# A nanobody against a polar site on 6-carboxy-5,6,7,8-tetrahydropterin synthase

Carboxylates, histidines and amides make up much of this site on 6-carboxy-5,6,7,8-tetrahydropterin synthase from the Parcubacteria group. Such groups are well solvated, so a binder has to repay the cost of displacing their water. Every effect on binding described here is a computed judgment of a predicted structure, and nothing is measured.

Target sequence: MKAVYLTKRFHFESAHRMLNTNFSEAENDEYFGKCQNVHGHNYVLEVTVAGIIDPEKGYFVNLHDLLSDIQNKVIDKIDHQYLNDILPGCKNKPVTIEVVSRWIWNNLNKELPQYNFYKLRLWETPDNSVEIYK

Starting nanobody: QVQLQESGGGSVQAGGSLRLSCVASGSVSGIKAMDWYRQAPGKQRELVAGINNRGNIIYGDFVKGRFTISRDNAKNTVYLQMDSLKPEDTAVYYCAARVEVEAGEYERYWGHGTQVTVSS

Structure prediction before any mutation:
Amino acid sequence: MKAVYLTKRFHFESAHRMLNTNFSEAENDEYFGKCQNVHGHNYVLEVTVAGIIDPEKGYFVNLHDLLSDIQNKVIDKIDHQYLNDILPGCKNKPVTIEVVSRWIWNNLNKELPQYNFYKLRLWETPDNSVEIYK
Amino acid sequence: QVQLQESGGGSVQAGGSLRLSCVASGSVSGIKAMDWYRQAPGKQRELVAGINNRGNIIYGDFVKGRFTISRDNAKNTVYLQMDSLKPEDTAVYYCAARVEVEAGEYERYWGHGTQVTVSS
Repeated sequence: MKAVYLTKRFHFESAHRMLNTNFSEAENDEYFGKCQNVHGHNYVLEVTVAGIIDPEKGYFVNLHDLLSDIQNKVIDKIDHQYLNDILPGCKNKPVTIEVVSRWIWNNLNKELPQYNFYKLRLWETPDNSVEIYK
Repeated sequence: QVQLQESGGGSVQAGGSLRLSCVASGSVSGIKAMDWYRQAPGKQRELVAGINNRGNIIYGDFVKGRFTISRDNAKNTVYLQMDSLKPEDTAVYYCAARVEVEAGEYERYWGHGTQVTVSS
């Protein structure tokens, strides 16, 4: 049997900064410029789960449960949060879209091991995204 | 469908205060977050403050304790108390809402904005 892939889109708003407190002021200005100040984004997250359709039911995942589980166990932890304070080891380090994406991926797999997460894609702006594959 | 109406903008001298209000109407039961953004001429829109339906609050760095967001759920209203205003706070301030319109389906609504002008 062939795997089927289901993708769902989530939205959250968070604030972050790209500042390394181990760098001098001049180094942070050079490396991060205005991104060292706290600013917010409207993130779009796509999560893809894989599965094999149950021939008796015609589906492999309860969509309502999937959406509720991801929202409650992962997204709610970061929505309307200052990500530098939430993400482990990031209080004094830059929080990039790559760092956020890795945290989400790790949390999806840790908190929701019942699902077969195949891919995520995180958009920080309409023009920039990061993907993570299983 | 959600409509957002900002009020409370105006002109004030540096060091002064203003209180912005944003009233949501329409299908308000689906609102998950209400935020304030601002945009000065020639600059990008930036987050000022936000509050979600769980009570989590975020602020932009430039706020530095001068602004306070609060919410009155009975009135579907979010407020931005702006104290110690500076000329660099001059901008159009926009209210935004994230609304769940169907299970897992979200839409974002913006108000028309309210002008804040701070004179030196």

Numbering is sequential along each chain and follows no antibody scheme.

## CDR3 and the surroundings of target Glu13

The model says G104Y strengthens the interface. Gly104 in CDR3 only grazes target Arg9 and Leu67, whereas Tyr104 lies against the helical Leu67, Ser68 and Gln71 and makes a backbone hydrogen bond to Lys8. The ring probably covers surface that glycine leaves open. This mutant becomes the best design so far.

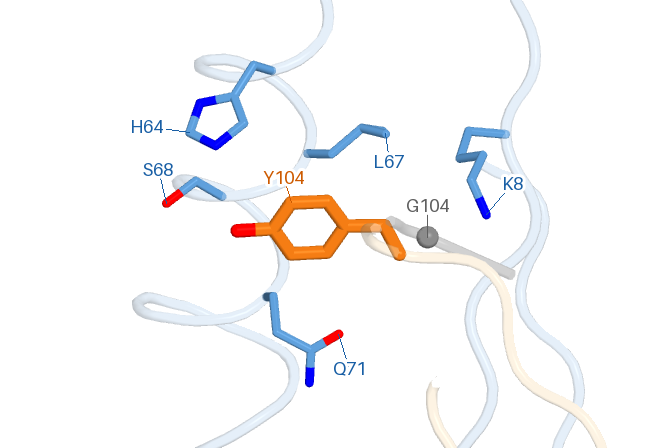
G104Y beside target Lys8, Leu67, Ser68 and Gln71, with the old residue gray, the new one orange and the target's residues blue. Throughout, dashed lines are the polar contacts of just the one model drawn; the text counts only contacts that most of the models share.

Against the target, R108L makes for a far worse predicted binder. Arg108 in CDR3 rests on target Glu13 and Asn42 and forms a salt bridge with the glutamate. The mutant cannot be placed reliably, plausibly because leucine offers that carboxylate no partner.

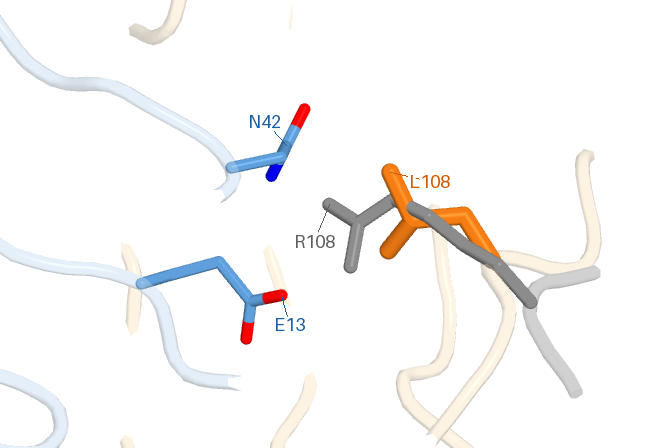
R108L laid onto the earlier pose, with target Glu13 and Asn42.

Computed binding by D35E+Y59L+R98F trails far behind that of the best design so far. Beforehand, binder Asp35 hydrogen-bonds to target His80, Tyr59 brushes target Val38, and Arg98 meets target His11 while pairing with Glu13 and Asp79. No dependable pose remains. Losing those salt bridges is a likely cost, but the substitutions cannot be separated.

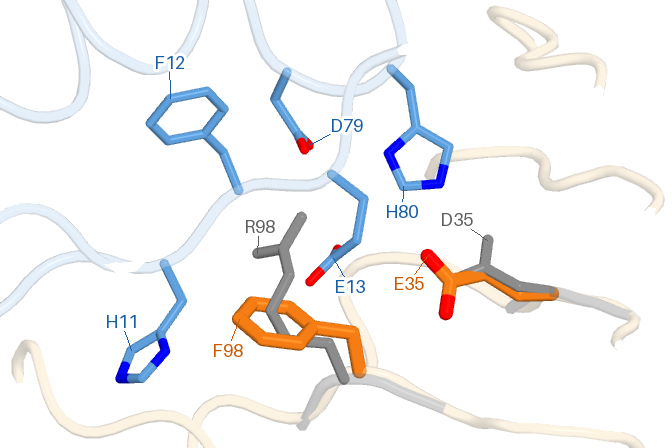
R98F and D35E laid onto the earlier pose, near target His11, Glu13, Asp79 and His80.

## Around target Asp79 and His11

N52L is evaluated for binding, and the computed call is strongly unfavorable. Asn52 in CDR2 hydrogen-bonds to target Asp79 and leans on His80. Leucine is similar in size but cannot make that bond, which may be why the mutant has no convincing placement.

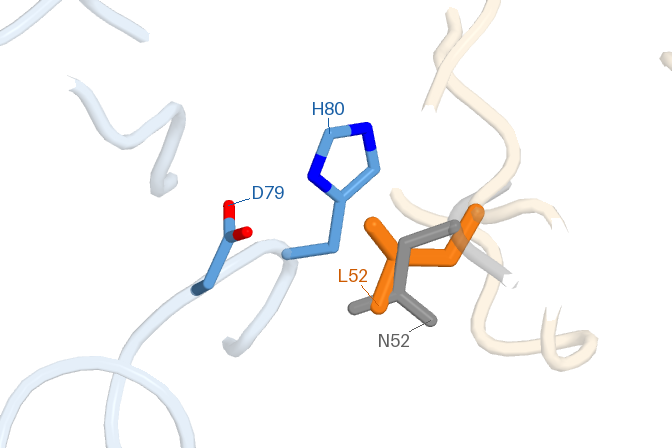
N52L with target Asp79 and His80.

The model says R98K weakens the interface. Lysine at this CDR3 position keeps the salt bridges to target Glu13 and Asp79 but trades packing against His11 for a hydrogen bond to its backbone. Binder Ile58 also gains contact with target Glu13. Charge alone seems insufficient, and arginine's flat guanidinium may fit better.

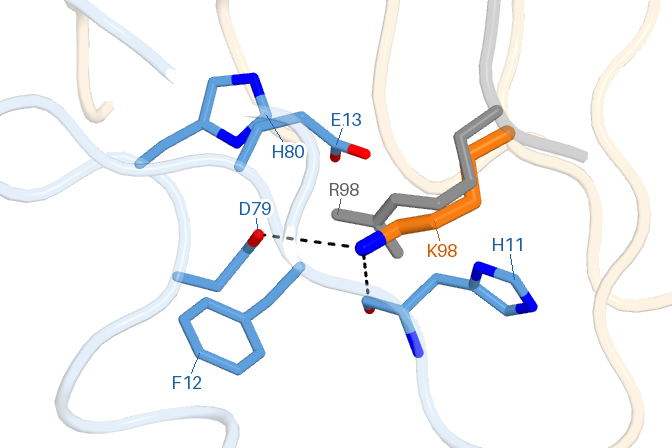
R98K with target His11, Glu13 and Asp79.

Y106H makes for a better predicted binder and is carried forward with Tyr104. Both the old and new rings in CDR3 sit against target His11, so the contacts do not explain the gain.

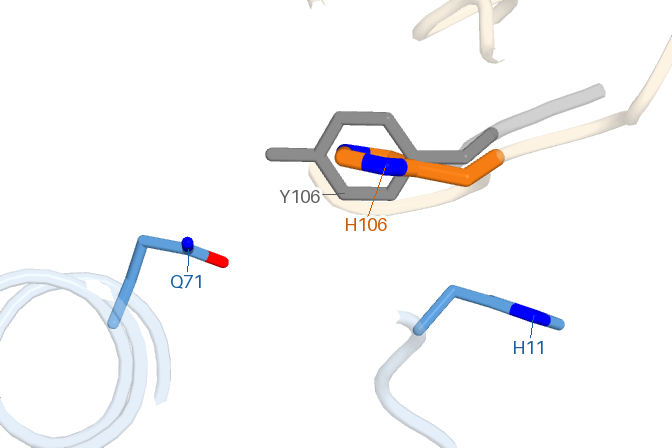
Y106H with target His11 and Gln71.

## The stretch from target Asp76 to Gln81

Predicted binding by N52Y+N56Y+R108I falls far short of the best design so far. Binder Asn52 and Asn56 both contact target His80 before the change, and afterwards the pose is unresolved. The mutant gives up the hydrogen bond from Asn52 and the salt bridge from Arg108, and its tyrosines may add crowding.

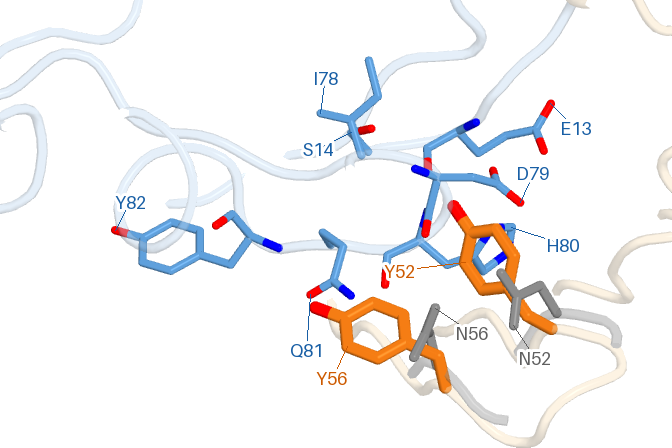
N52Y and N56Y laid onto the earlier pose, near target Asp79, His80 and Gln81.

For D35E+R54Y+R108H, the computed verdict on binding is strongly unfavorable. The original residues bond to target His80, Asp76 and Glu13, respectively, and the mutant finds no trustworthy pose. Removing positive charge opposite an acidic surface is a plausible cause, though no single substitution can be blamed.

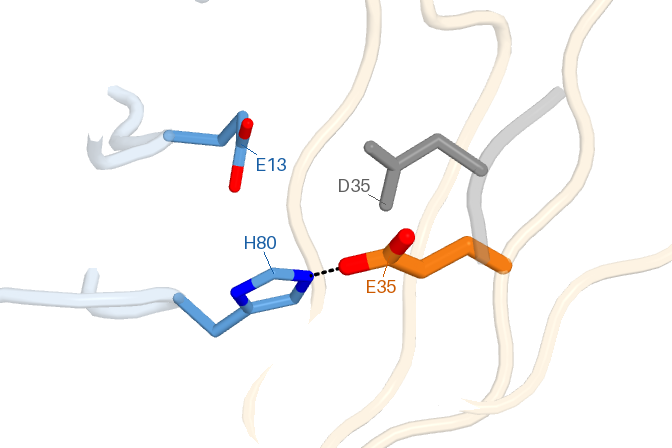
D35E with target Glu13 and His80.

The model says R54K leaves the interface about as strong as before. In CDR2, either side chain lies against target Asp76 and forms a salt bridge with it, suggesting that a flexible cation is enough here. Arg54 stays in the best design so far.

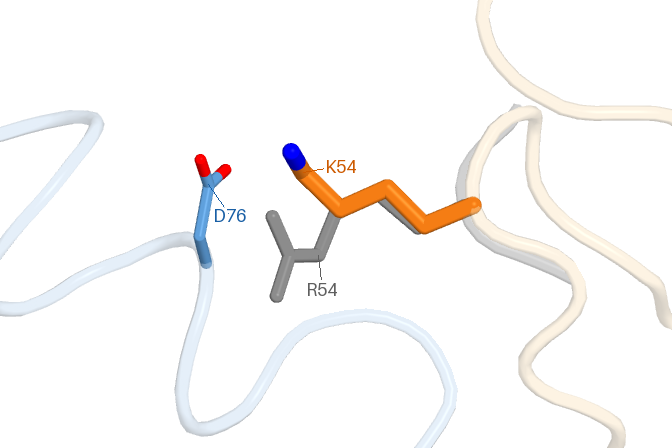
R54K with target Asp76.

I58V makes for a worse binder in the prediction. Ile58 in CDR2 touches target Ser14, Ala15, His80 and Gln81, while valine reaches only Ala15 and His80. Isoleucine's extra carbon apparently fills useful space.

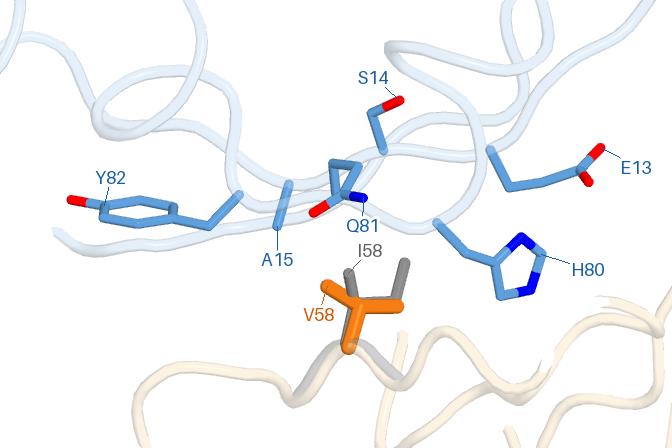
I58V with target Ser14, Ala15, His80 and Gln81.

## The loops around target His80

Modelled binding by D35L+A103N+H106N trails that of the best design so far. Leu35 in CDR1 contacts target Glu13 without aspartate's like charge, but loses the hydrogen bond to His80. Asn103 skims target Lys8 and Leu67, where alanine has no lasting contact, and Asn106 still meets His11.

Elsewhere, binder Ile51 gains a backbone hydrogen bond to target His80, Ile58 exchanges target Ala15 for Glu13, and Tyr104 loses its backbone bond to target Lys8. With so much shifting, the loss cannot be assigned to one substitution.

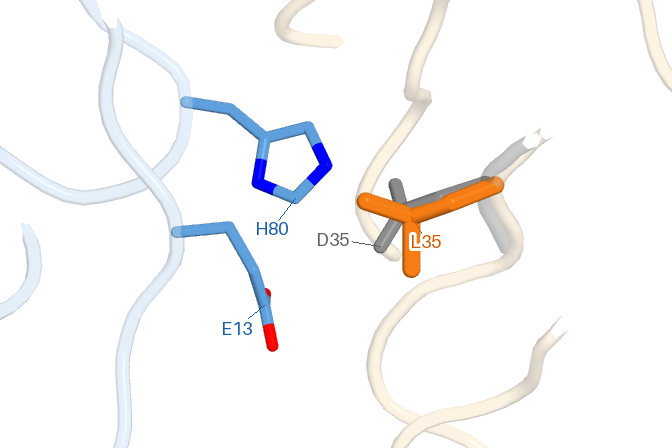
D35L with target Glu13 and His80.

V28T+I51R+R54K is evaluated for binding, and the computed call is favorable, so all three are kept. Binder position 28 makes no steady contact either way, position 51 still only grazes target His80, and Lys54 keeps the salt bridge to Asp76 without arginine's packing. These contacts do not explain the gain. R54K alone is neutral, which hints at a role for the other two or for the combination.

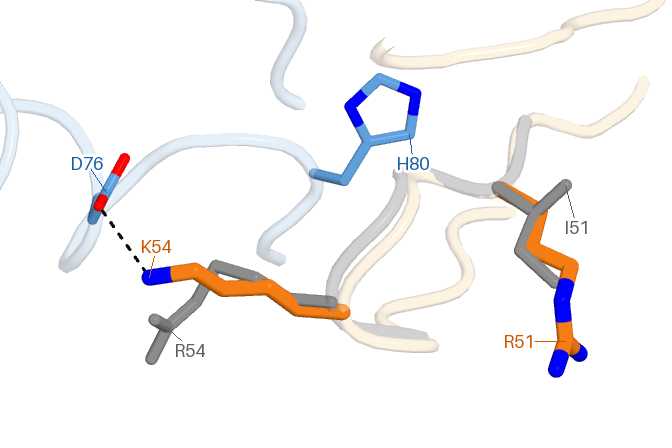
R54K and I51R with target Asp76 and His80.

The model says R51Y+N56D+R98S greatly weakens the interface. Binder Arg51 is marginal to the contact, but Asn56 hydrogen-bonds to the backbone of target Asp79, and Arg98 pairs with target Glu13 and Asp79. The mutant has no reliable pose, perhaps because removing cations and adding a carboxylate makes it too negative for this patch.

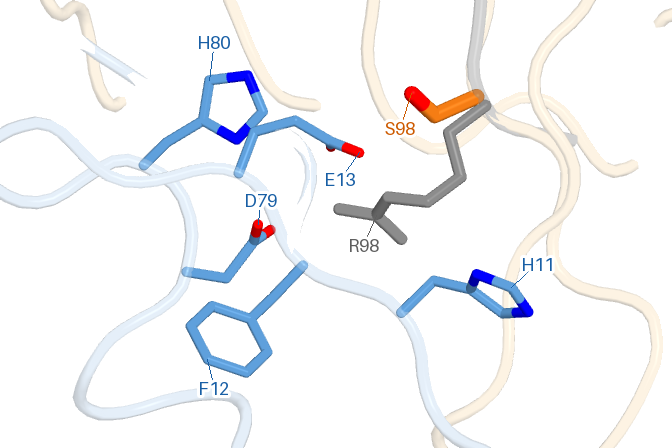
R98S laid onto the earlier pose, with target His11, Glu13 and Asp79.

G50H is expected to make a far worse binder. Gly50 in CDR2 lies just within reach of target His80, and with histidine there the complex cannot be modelled with confidence. There may be no room for a ring.

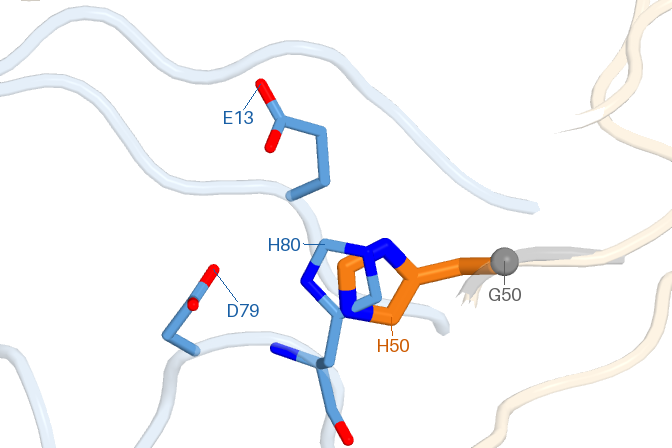
G50H laid onto the earlier pose, with target Glu13, Asp79 and His80.

Predicted binding by I58T lags far behind that of the best design so far. Isoleucine's seat on target Ser14, Ala15, His80 and Gln81 gives way to an uncertain pose. Threonine is short like valine and also polar, so burying its hydroxyl may add to the cost of lost packing.

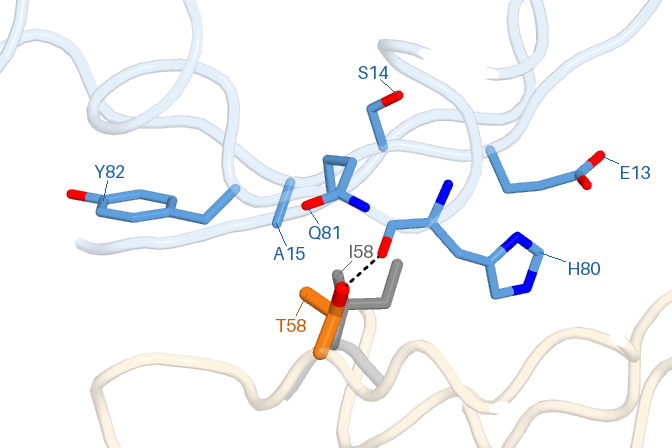
I58T with target Ser14, Ala15, His80 and Gln81.

## The whole interface

The best design overall carries V28T+I51R+R54K+G104Y+Y106H. Its predicted binding is far better than that of the start, and its modelled interface is moderately confident.

Final nanobody: QVQLQESGGGSVQAGGSLRLSCVASGSTSGIKAMDWYRQAPGKQRELVAGRNNKGNIIYGDFVKGRFTISRDNAKNTVYLQMDSLKPEDTAVYYCAARVEVEAYEHERYWGHGTQVTVSS

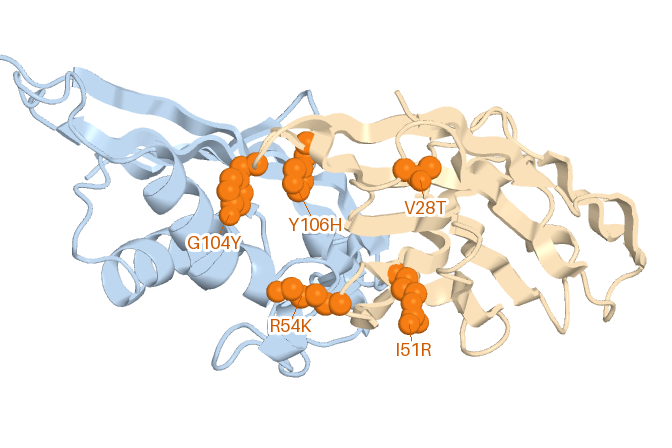
The final complex, with the target pale blue, the binder pale orange and the side chains that differ from the start as orange spheres.

The predictions favor cations opposite the target's carboxylates: Arg98 for Glu13 and Asp79, Arg108 for Glu13, and either arginine or lysine at binder position 54 for Asp76. Around target His80 they favor a hydrogen-bonding Asn52, a small Gly50 and the full hydrophobic reach of Ile58. Binder Asp35 and Asn56 also contact this histidine, but they change only in combinations, so their own requirements remain open.

In CDR3, the preference is for Tyr104 against the target helix and His106 against target His11. The final model also pairs binder Glu105 with target Lys8, and sets framework Tyr37, Leu47 and Asp61 against target Asn42, Gly40 and Val38, respectively, although none of these positions is varied.

The predictions argue against replacing the binder's charged or hydrogen-bonding contacts with hydrophobic side chains, shortening Ile58, putting bulk at position 50, or assuming that lysine can stand in for every arginine.